The target was a nucleotidyltransferase substrate binding protein of the HI0074 family, from Alphaproteobacteria.

Target sequence: MLQTTHLERALKRLKEGWARYLAHSDDEQLRDGLIQRFEFTYEISHKIIKRYLELTSPSPDLYDRMDFADIIRSASEKGILEGDWRQWKKYRDRRNLTSHTYNETNAEIVVEIIPEFIEEVEYFLRKIK

Starting binder sequence: PSEEDREELEILVIQAEDFEEFMEIYLELDEDDDFGDDDDFEGFIEIFRRMRERIPYYAERLA

Predicted complex (target, then binder):
């Protein structure tokens, strides 16, 4: 049985981090914590999306061989994602920035996408619950 | 304690709470065979590696 509580817990913290960041937007430590919540929520969402497709597909083994883009295209075709691969590639690219040299410019670029990502995860959770 | 010191402690507590929550979720996912092996968790491990140098310090302060 697919457990959505992991993603719900992560999303709750991400939304709280966003609200706190808006209140103290010049605080670098709050921004860094917000980015960590984005990273974690992103990683969980990957696993839950793939798992949902496996549980609802007559051929679950196909997803073990799909790359991320094909997983997202499949999920989008099933109507459980609002964004398509073009949107999810932006999320992946921003997640990749967090894995490289940290600087103020990269941190601001990552933060810009967080409200949009929150809306996508909320959409996904509404579709699969 | 100064206002700056109190604000820094509050942020450290939030970071420690995040570490506990993220670790609990990771362990529950890792114990589920359906979510694959350690290679499928590389992104989580990276996040924890960056947090790890601070967590013993934060846990010690919270105890």
């Amino acid at each position: 049985m697919l457990q959505t509580t992991h993603l719900e817990r992560a999303l709750k913290r991400l939304k709280e981090g966003w609200a706190r960041y808006l209140a103290h937007s010049d605080d670098e430590q709050l921004r860094d914590g917000l980015i960590q919540r984005f990273e974690f929520t992103y990683e969980i969402s990957h696993k839950i999306i793939k798992r949902y497709l496996e549980l609802t597909s007559p051929s679950p083994d196909l997803y073990d061989r799909m790359d991320f883009a094909d997983i997202i295209r499949s999920a989008s075709e099933k109507g459980i994602l609002e964004g398509d691969w073009r949107q999810w590639k932006k999320y992946r690219d921003r997640r990749n920035l967090t894995s490289h040299t940290y600087n103020e410019t990269n941190a601001e670029i990552v933060v810009e996408i967080i409200p949009e990502f929150i809306e996508e995860v909320e959409y996904f959770l509404r579709k699969i619950k | 304690p100064s206002e700056e010191d109190r604000e820094e402690l509050e942020i450290l507590v939030i970071q420690a709470e995040d570490f506990e929550e993220f670790m609990e979720i990771y362990l529950e996912l890792d114990e589920d065979d359906d979510f694959g092996d350690d290679d499928d968790f590389e992104g989580f491990i990276e996040i924890f590696r960056r947090m790890r140098e601070r967590i013993p310090y934060y846990a010690e302060r919270l105890a």

All structures and binding effects described here were predicted by a model, and experiments might show something different.

## Design 1: E to D at position 17

The binder's E17, in its first helix, only grazed target R13. Shortening it to aspartate left predicted binding about the same, and the starting design remained the running best. D17 formed a salt bridge with R13, but D34 in the binder's loop lost its bridge to target R51, so the changes may have offset each other.

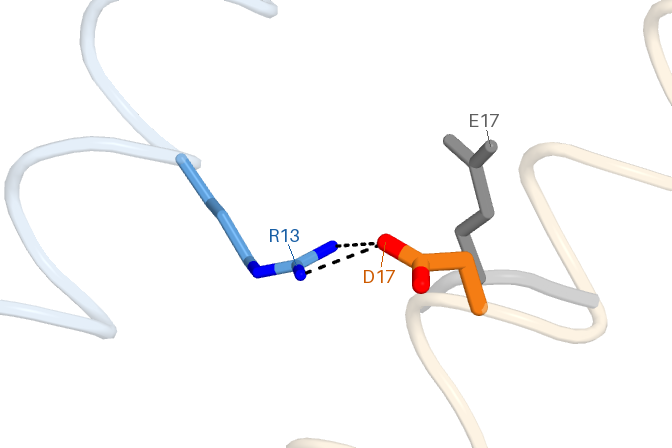
E to D at position 17 beside target R13, with the old side chain in gray, the new one in orange and the target in blue. Each close-up shows one of several predicted models, with close polar atoms joined by dashes; the text follows the consensus of the predictions, so the two can differ.

## Design 2: I to F at position 47

In the binder's second helix, I47 rested against target E39 and F40. Phenylalanine brought a large predicted loss and was dropped. The binder could no longer be placed reliably, leaving no contacts to interpret, though the ring may have been too bulky for the space.

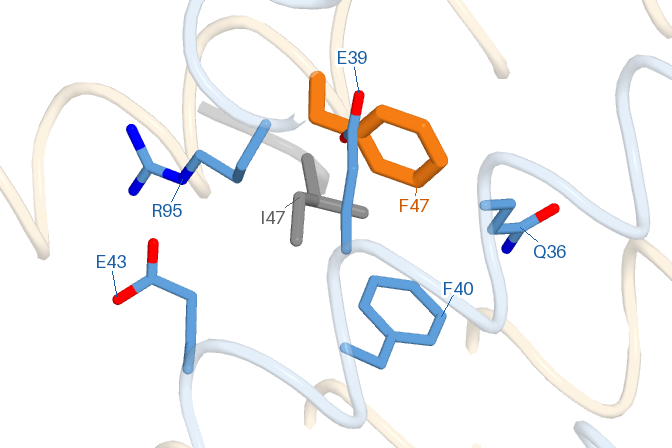
I to F at position 47, with target Q36, E39, F40, E43 and R95.

## Design 3: F to Y at position 22

This mutation added a hydroxyl to the binder's F22, a first-helix residue lying against target R37 and F40. The result was a predicted loss, so phenylalanine stayed. Y22 touched the same residues, while contacts shifted in the binder's loop. Neither observation clearly explained the loss, but partly burying a hydroxyl without a hydrogen-bond partner could have been costly.

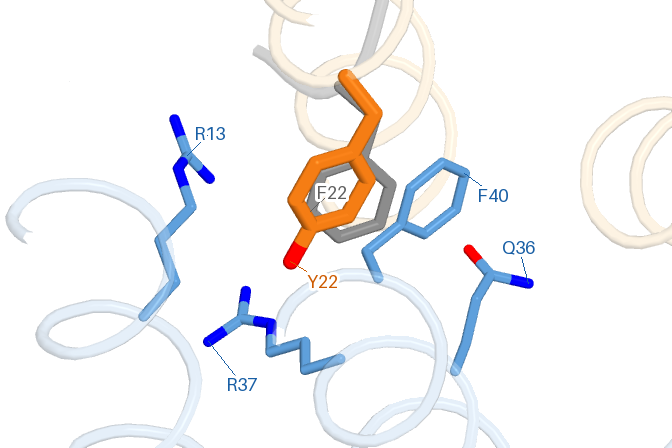
F to Y at position 22, with target R13, Q36, R37 and F40.

## Design 4: D to W at position 40

Early in the second helix, the binder's D40 made a backbone hydrogen bond to target K47. Tryptophan produced a predicted loss and was not kept. W40 lay against target E43, I44 and K47, but binder F41 lost its packing against K47, as did binder D34 and F35 against target R51. The large ring may have gained its contacts at its neighbors' expense, while also removing a negative charge near a lysine.

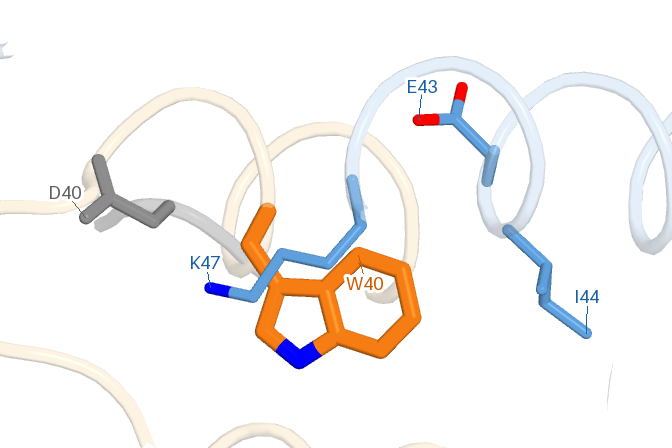
D to W at position 40, with target E43, I44 and K47.

## Design 5: F to W at position 44

The binder's F44, in the second helix, sat among target F40, E43, I44 and K47. A large predicted loss followed its replacement with tryptophan, and the running best stood. No dependable binding arrangement emerged, suggesting that a site suited to a phenyl ring could not take the larger indole.

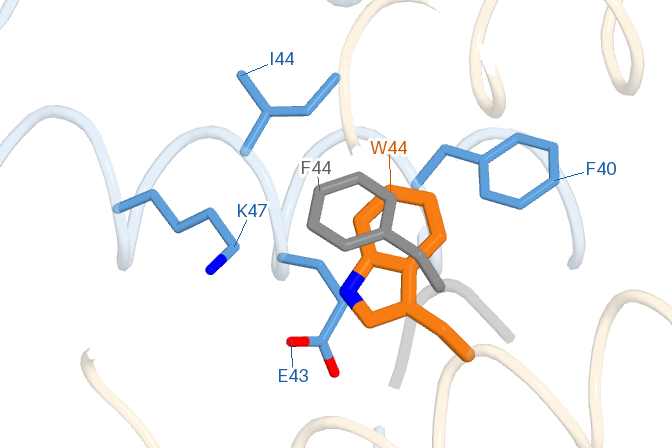
F to W at position 44, with target F40, E43, I44 and K47.

## Design 6: E to R at position 8

The binder's E8, early in the first helix, had no consistent contact with the target. Reversing its charge gave a predicted gain, and this design became the running best. R8 formed a salt bridge with target D27 and a hydrogen bond to target Q29. Nearby, binder I11 reached target L30, and binder Q15 hydrogen-bonded to Q29. Arginine probably helped by offering D27 a complementary charge on a long side chain, securing this end of the helix.

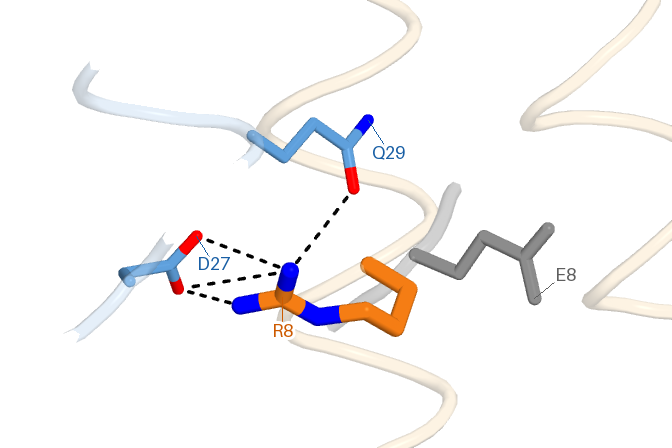
E to R at position 8, with target D27 and Q29.

## Design 7: E to V at position 21

In the running best, the binder's first-helix E21 formed salt bridges with target R9 and R13 and also leaned against R13. Valine yielded a predicted gain and was carried forward alongside R8.

V21 kept the packing against R13 but neither bridge. Elsewhere, binder Y58 met target D32 and binder R8 added a backbone hydrogen bond to target Q29, while binder E28 lost its bridge to target R9. The contacts did not clearly account for the gain. Exposed salt bridges often contribute little, and a compact nonpolar group may have better suited the hydrocarbon stem of R13.

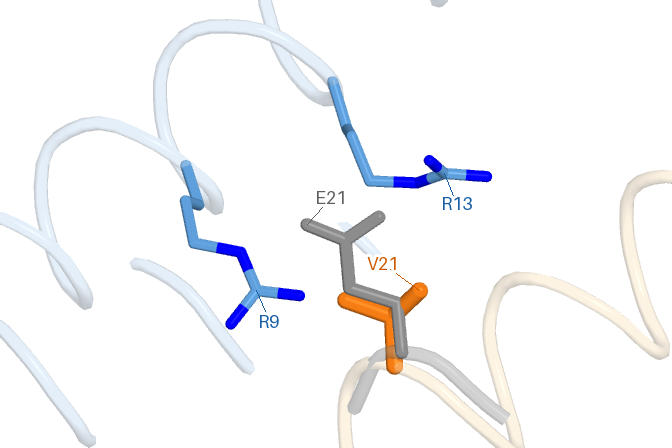
E to V at position 21, with target R9 and R13.

## Design 8: R to Y at position 54

The binder's R54, in the second helix, was paired with target D32 in a salt bridge. Tyrosine caused a large predicted loss and was discarded. Y54 still touched D32 but could not complement its charge, and the binder shifted on the target. Despite some new contacts, binder F22 lost target R37 and binder E24 lost its bridge to target R9. The R54 bridge had probably helped set the binder's overall position.

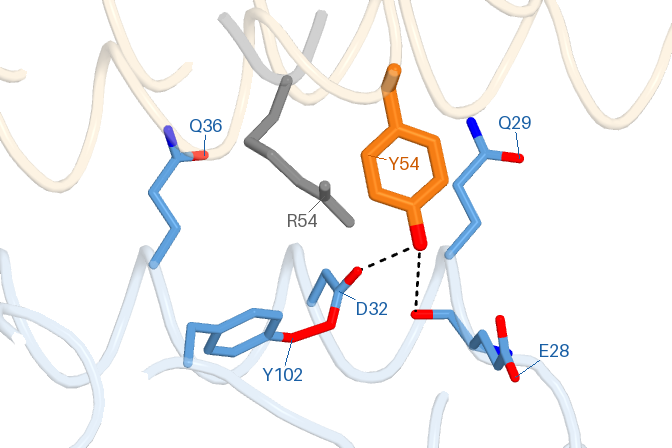
R to Y at position 54, with target E28, Q29, D32, Q36 and Y102.

## Design 9: D to E at position 34

From the binder's loop, D34 lay against target R51 and formed a salt bridge with it. Lengthening it to glutamate made little predicted difference, so D34 was retained. E34 found no lasting partner on the target, which suggested that this bridge contributed little.

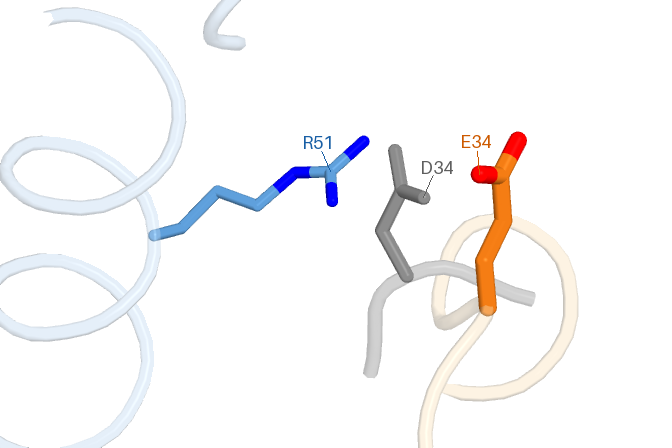
D to E at position 34, with target R51.

## Design 10: I to V at position 47

The binder's second-helix I47 touched target E39, F40 and R95 in the running best. Trimming it to valine was predicted to be roughly neutral, and isoleucine stayed. V47 held on to E39 and F40 but no longer reached R95. Taken with the phenylalanine result, this suggested that the site tolerated a slightly smaller branched side chain much better than an aromatic one.

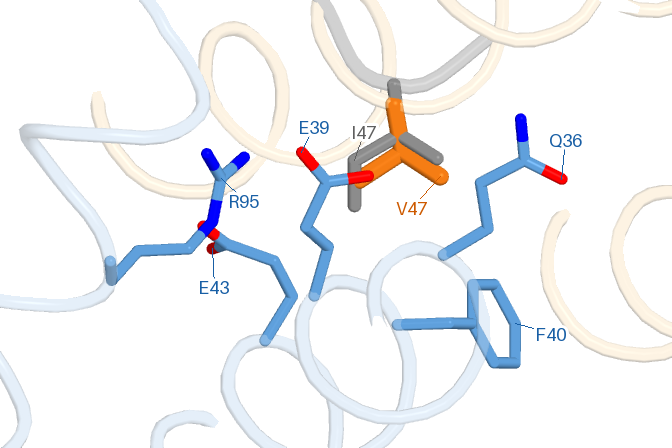
I to V at position 47, with target Q36, E39, F40, E43 and R95.

## Design 11: L to N at position 29

Near the end of the first helix, the binder's L29 nestled against target H6. With asparagine there, the predicted loss was large, and the mutation was set aside. The modelled complex was too uncertain for its contacts to be read. A polar amide probably could not replace leucine's nonpolar packing, either against H6 or within the binder.

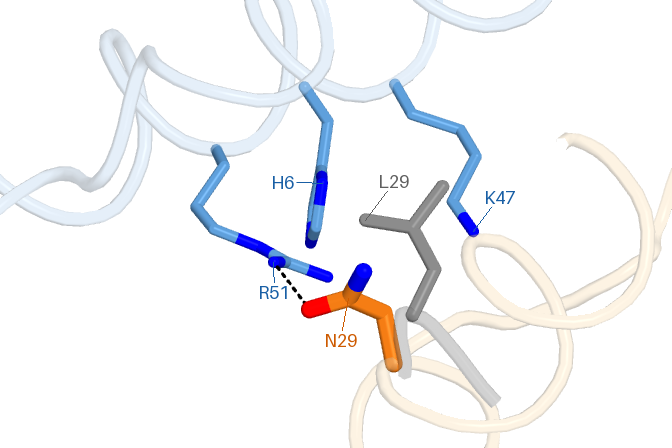
L to N at position 29, with target H6, K47 and R51.

## Design 12: F to T at position 41

The ring of the binder's F41, in the second helix, lay along target K47. Threonine gave neither a clear predicted gain nor a loss, leaving the running best unchanged. T41 made no persistent target contact, and binder D34 and F35 stopped packing against target R51. These contacts therefore appeared dispensable.

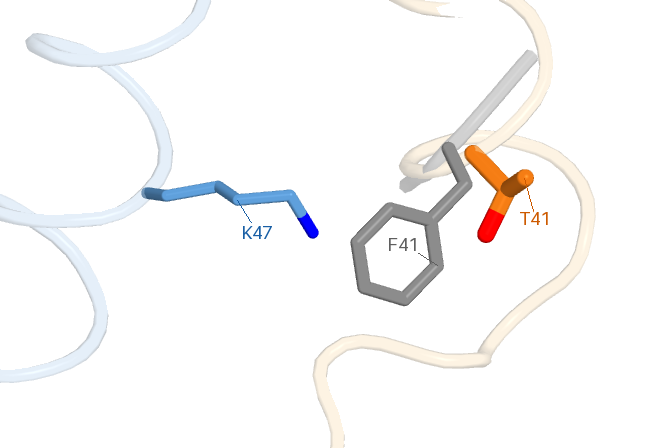
F to T at position 41, with target K47.

## Design 13: D to E at position 40

In the running best, the binder's second-helix D40 touched target K47 and formed salt bridges with both it and target K50. Predicted binding held level with glutamate, which was not adopted. E40 bridged only to K47. In the binder's loop, D33 picked up bridges to target K47 and R51 as D34 and F35 let go of R51. The acidic residues here seemed able to stand in for one another.

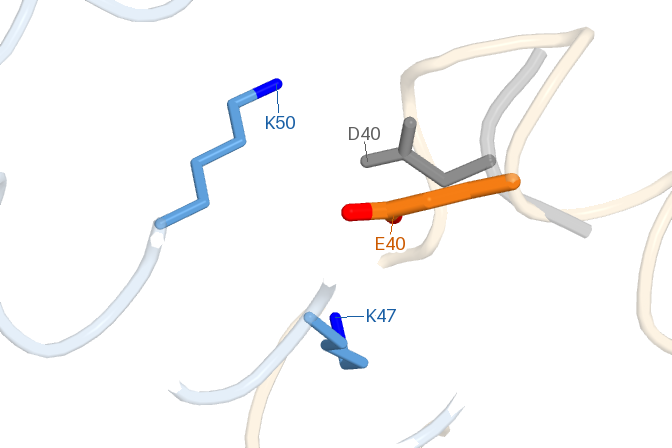
D to E at position 40, with target K47 and K50.

## Design 14: D to L at position 18

The binder's D18, in the first helix, formed salt bridges with target R13 and R37 and also pressed against R37. Leucine led to a large predicted loss, so aspartate was kept. No trustworthy placement of the binder was found. The likely cause was the removal of a negative charge shared by both arginines.

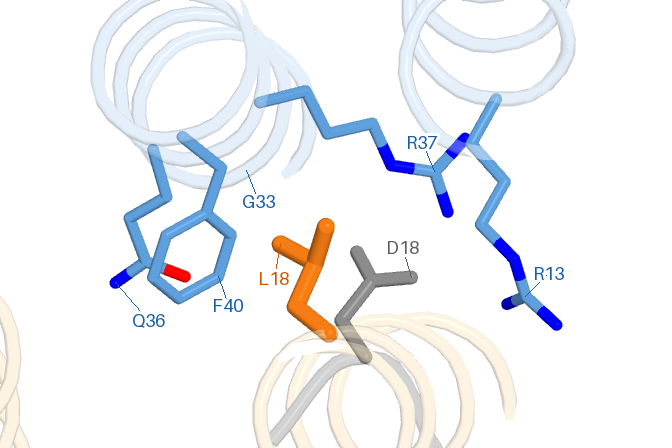
D to L at position 18, with target R13, G33, Q36, R37 and F40.

## Design 15: I to F at position 11

The binder's first-helix I11 sat against target Q29 and L30. Phenylalanine left the prediction essentially where it was and was not carried forward. F11 touched only Q29, and binder Q15 moved its hydrogen bond from target Q29 to Q36. This part of the interface appeared open enough to rearrange around a ring.

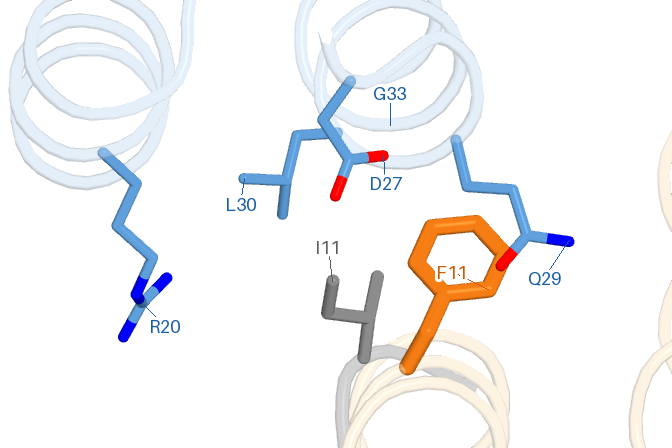
I to F at position 11, with target R20, D27, Q29, L30 and G33.

## Design 16: R to Q at position 61

Near the end of the second helix, the binder's R61 formed a salt bridge with target E28. Glutamine brought no appreciable predicted change, and arginine remained. Q61 had no regular target contact, so this peripheral bridge probably added little.

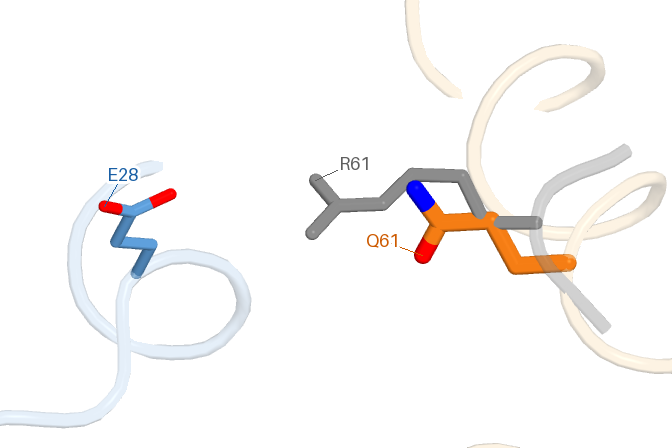
R to Q at position 61, with target E28.

## The overall best

The best design was design 7, which carried E to R at position 8 and E to V at position 21. Together they gave a large predicted gain over the start, although the modelled interface was only moderately certain.

Final binder sequence: PSEEDRERLEILVIQAEDFEVFMEIYLELDEDDDFGDDDDFEGFIEIFRRMRERIPYYAERLA

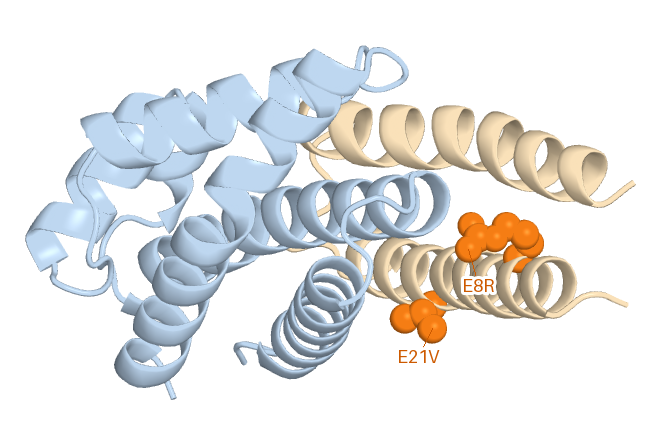
The whole final complex, with the target in pale blue, the binder in pale orange and the side chains that differ from the start as orange spheres.

## What this target wanted from a binder

The predictions favored a closely fitted nonpolar center, with binder F22, F44 and I47 gathered around target F40, and binder L29 against target H6. Phenylalanine was preferred at binder positions 22 and 44, isoleucine or valine at 47, and leucine at 29. Binder I25 also touched this surface but was never varied.

Around that center, they favored specific charges on the binder: an acid at 18 facing target R13 and R37, arginine at 54 facing target D32, and arginine at 8 facing target D27 and Q29. Other salt bridges seemed less valuable. Valine did better than a bridging glutamate at binder position 21, and the bridges from 34 and 61 were lost with little predicted effect. Binder positions 11, 17 and 41 each tolerated the substitution tried, and 40 accepted either acid.

The predictions argued most strongly against larger aromatic side chains at binder positions 44 and 47, a polar replacement at 29, and removing the charge at 18 or 54. Tyrosine at 22 and tryptophan at 40 were also disfavored, even though the tryptophan touched more of the target than the residue it replaced.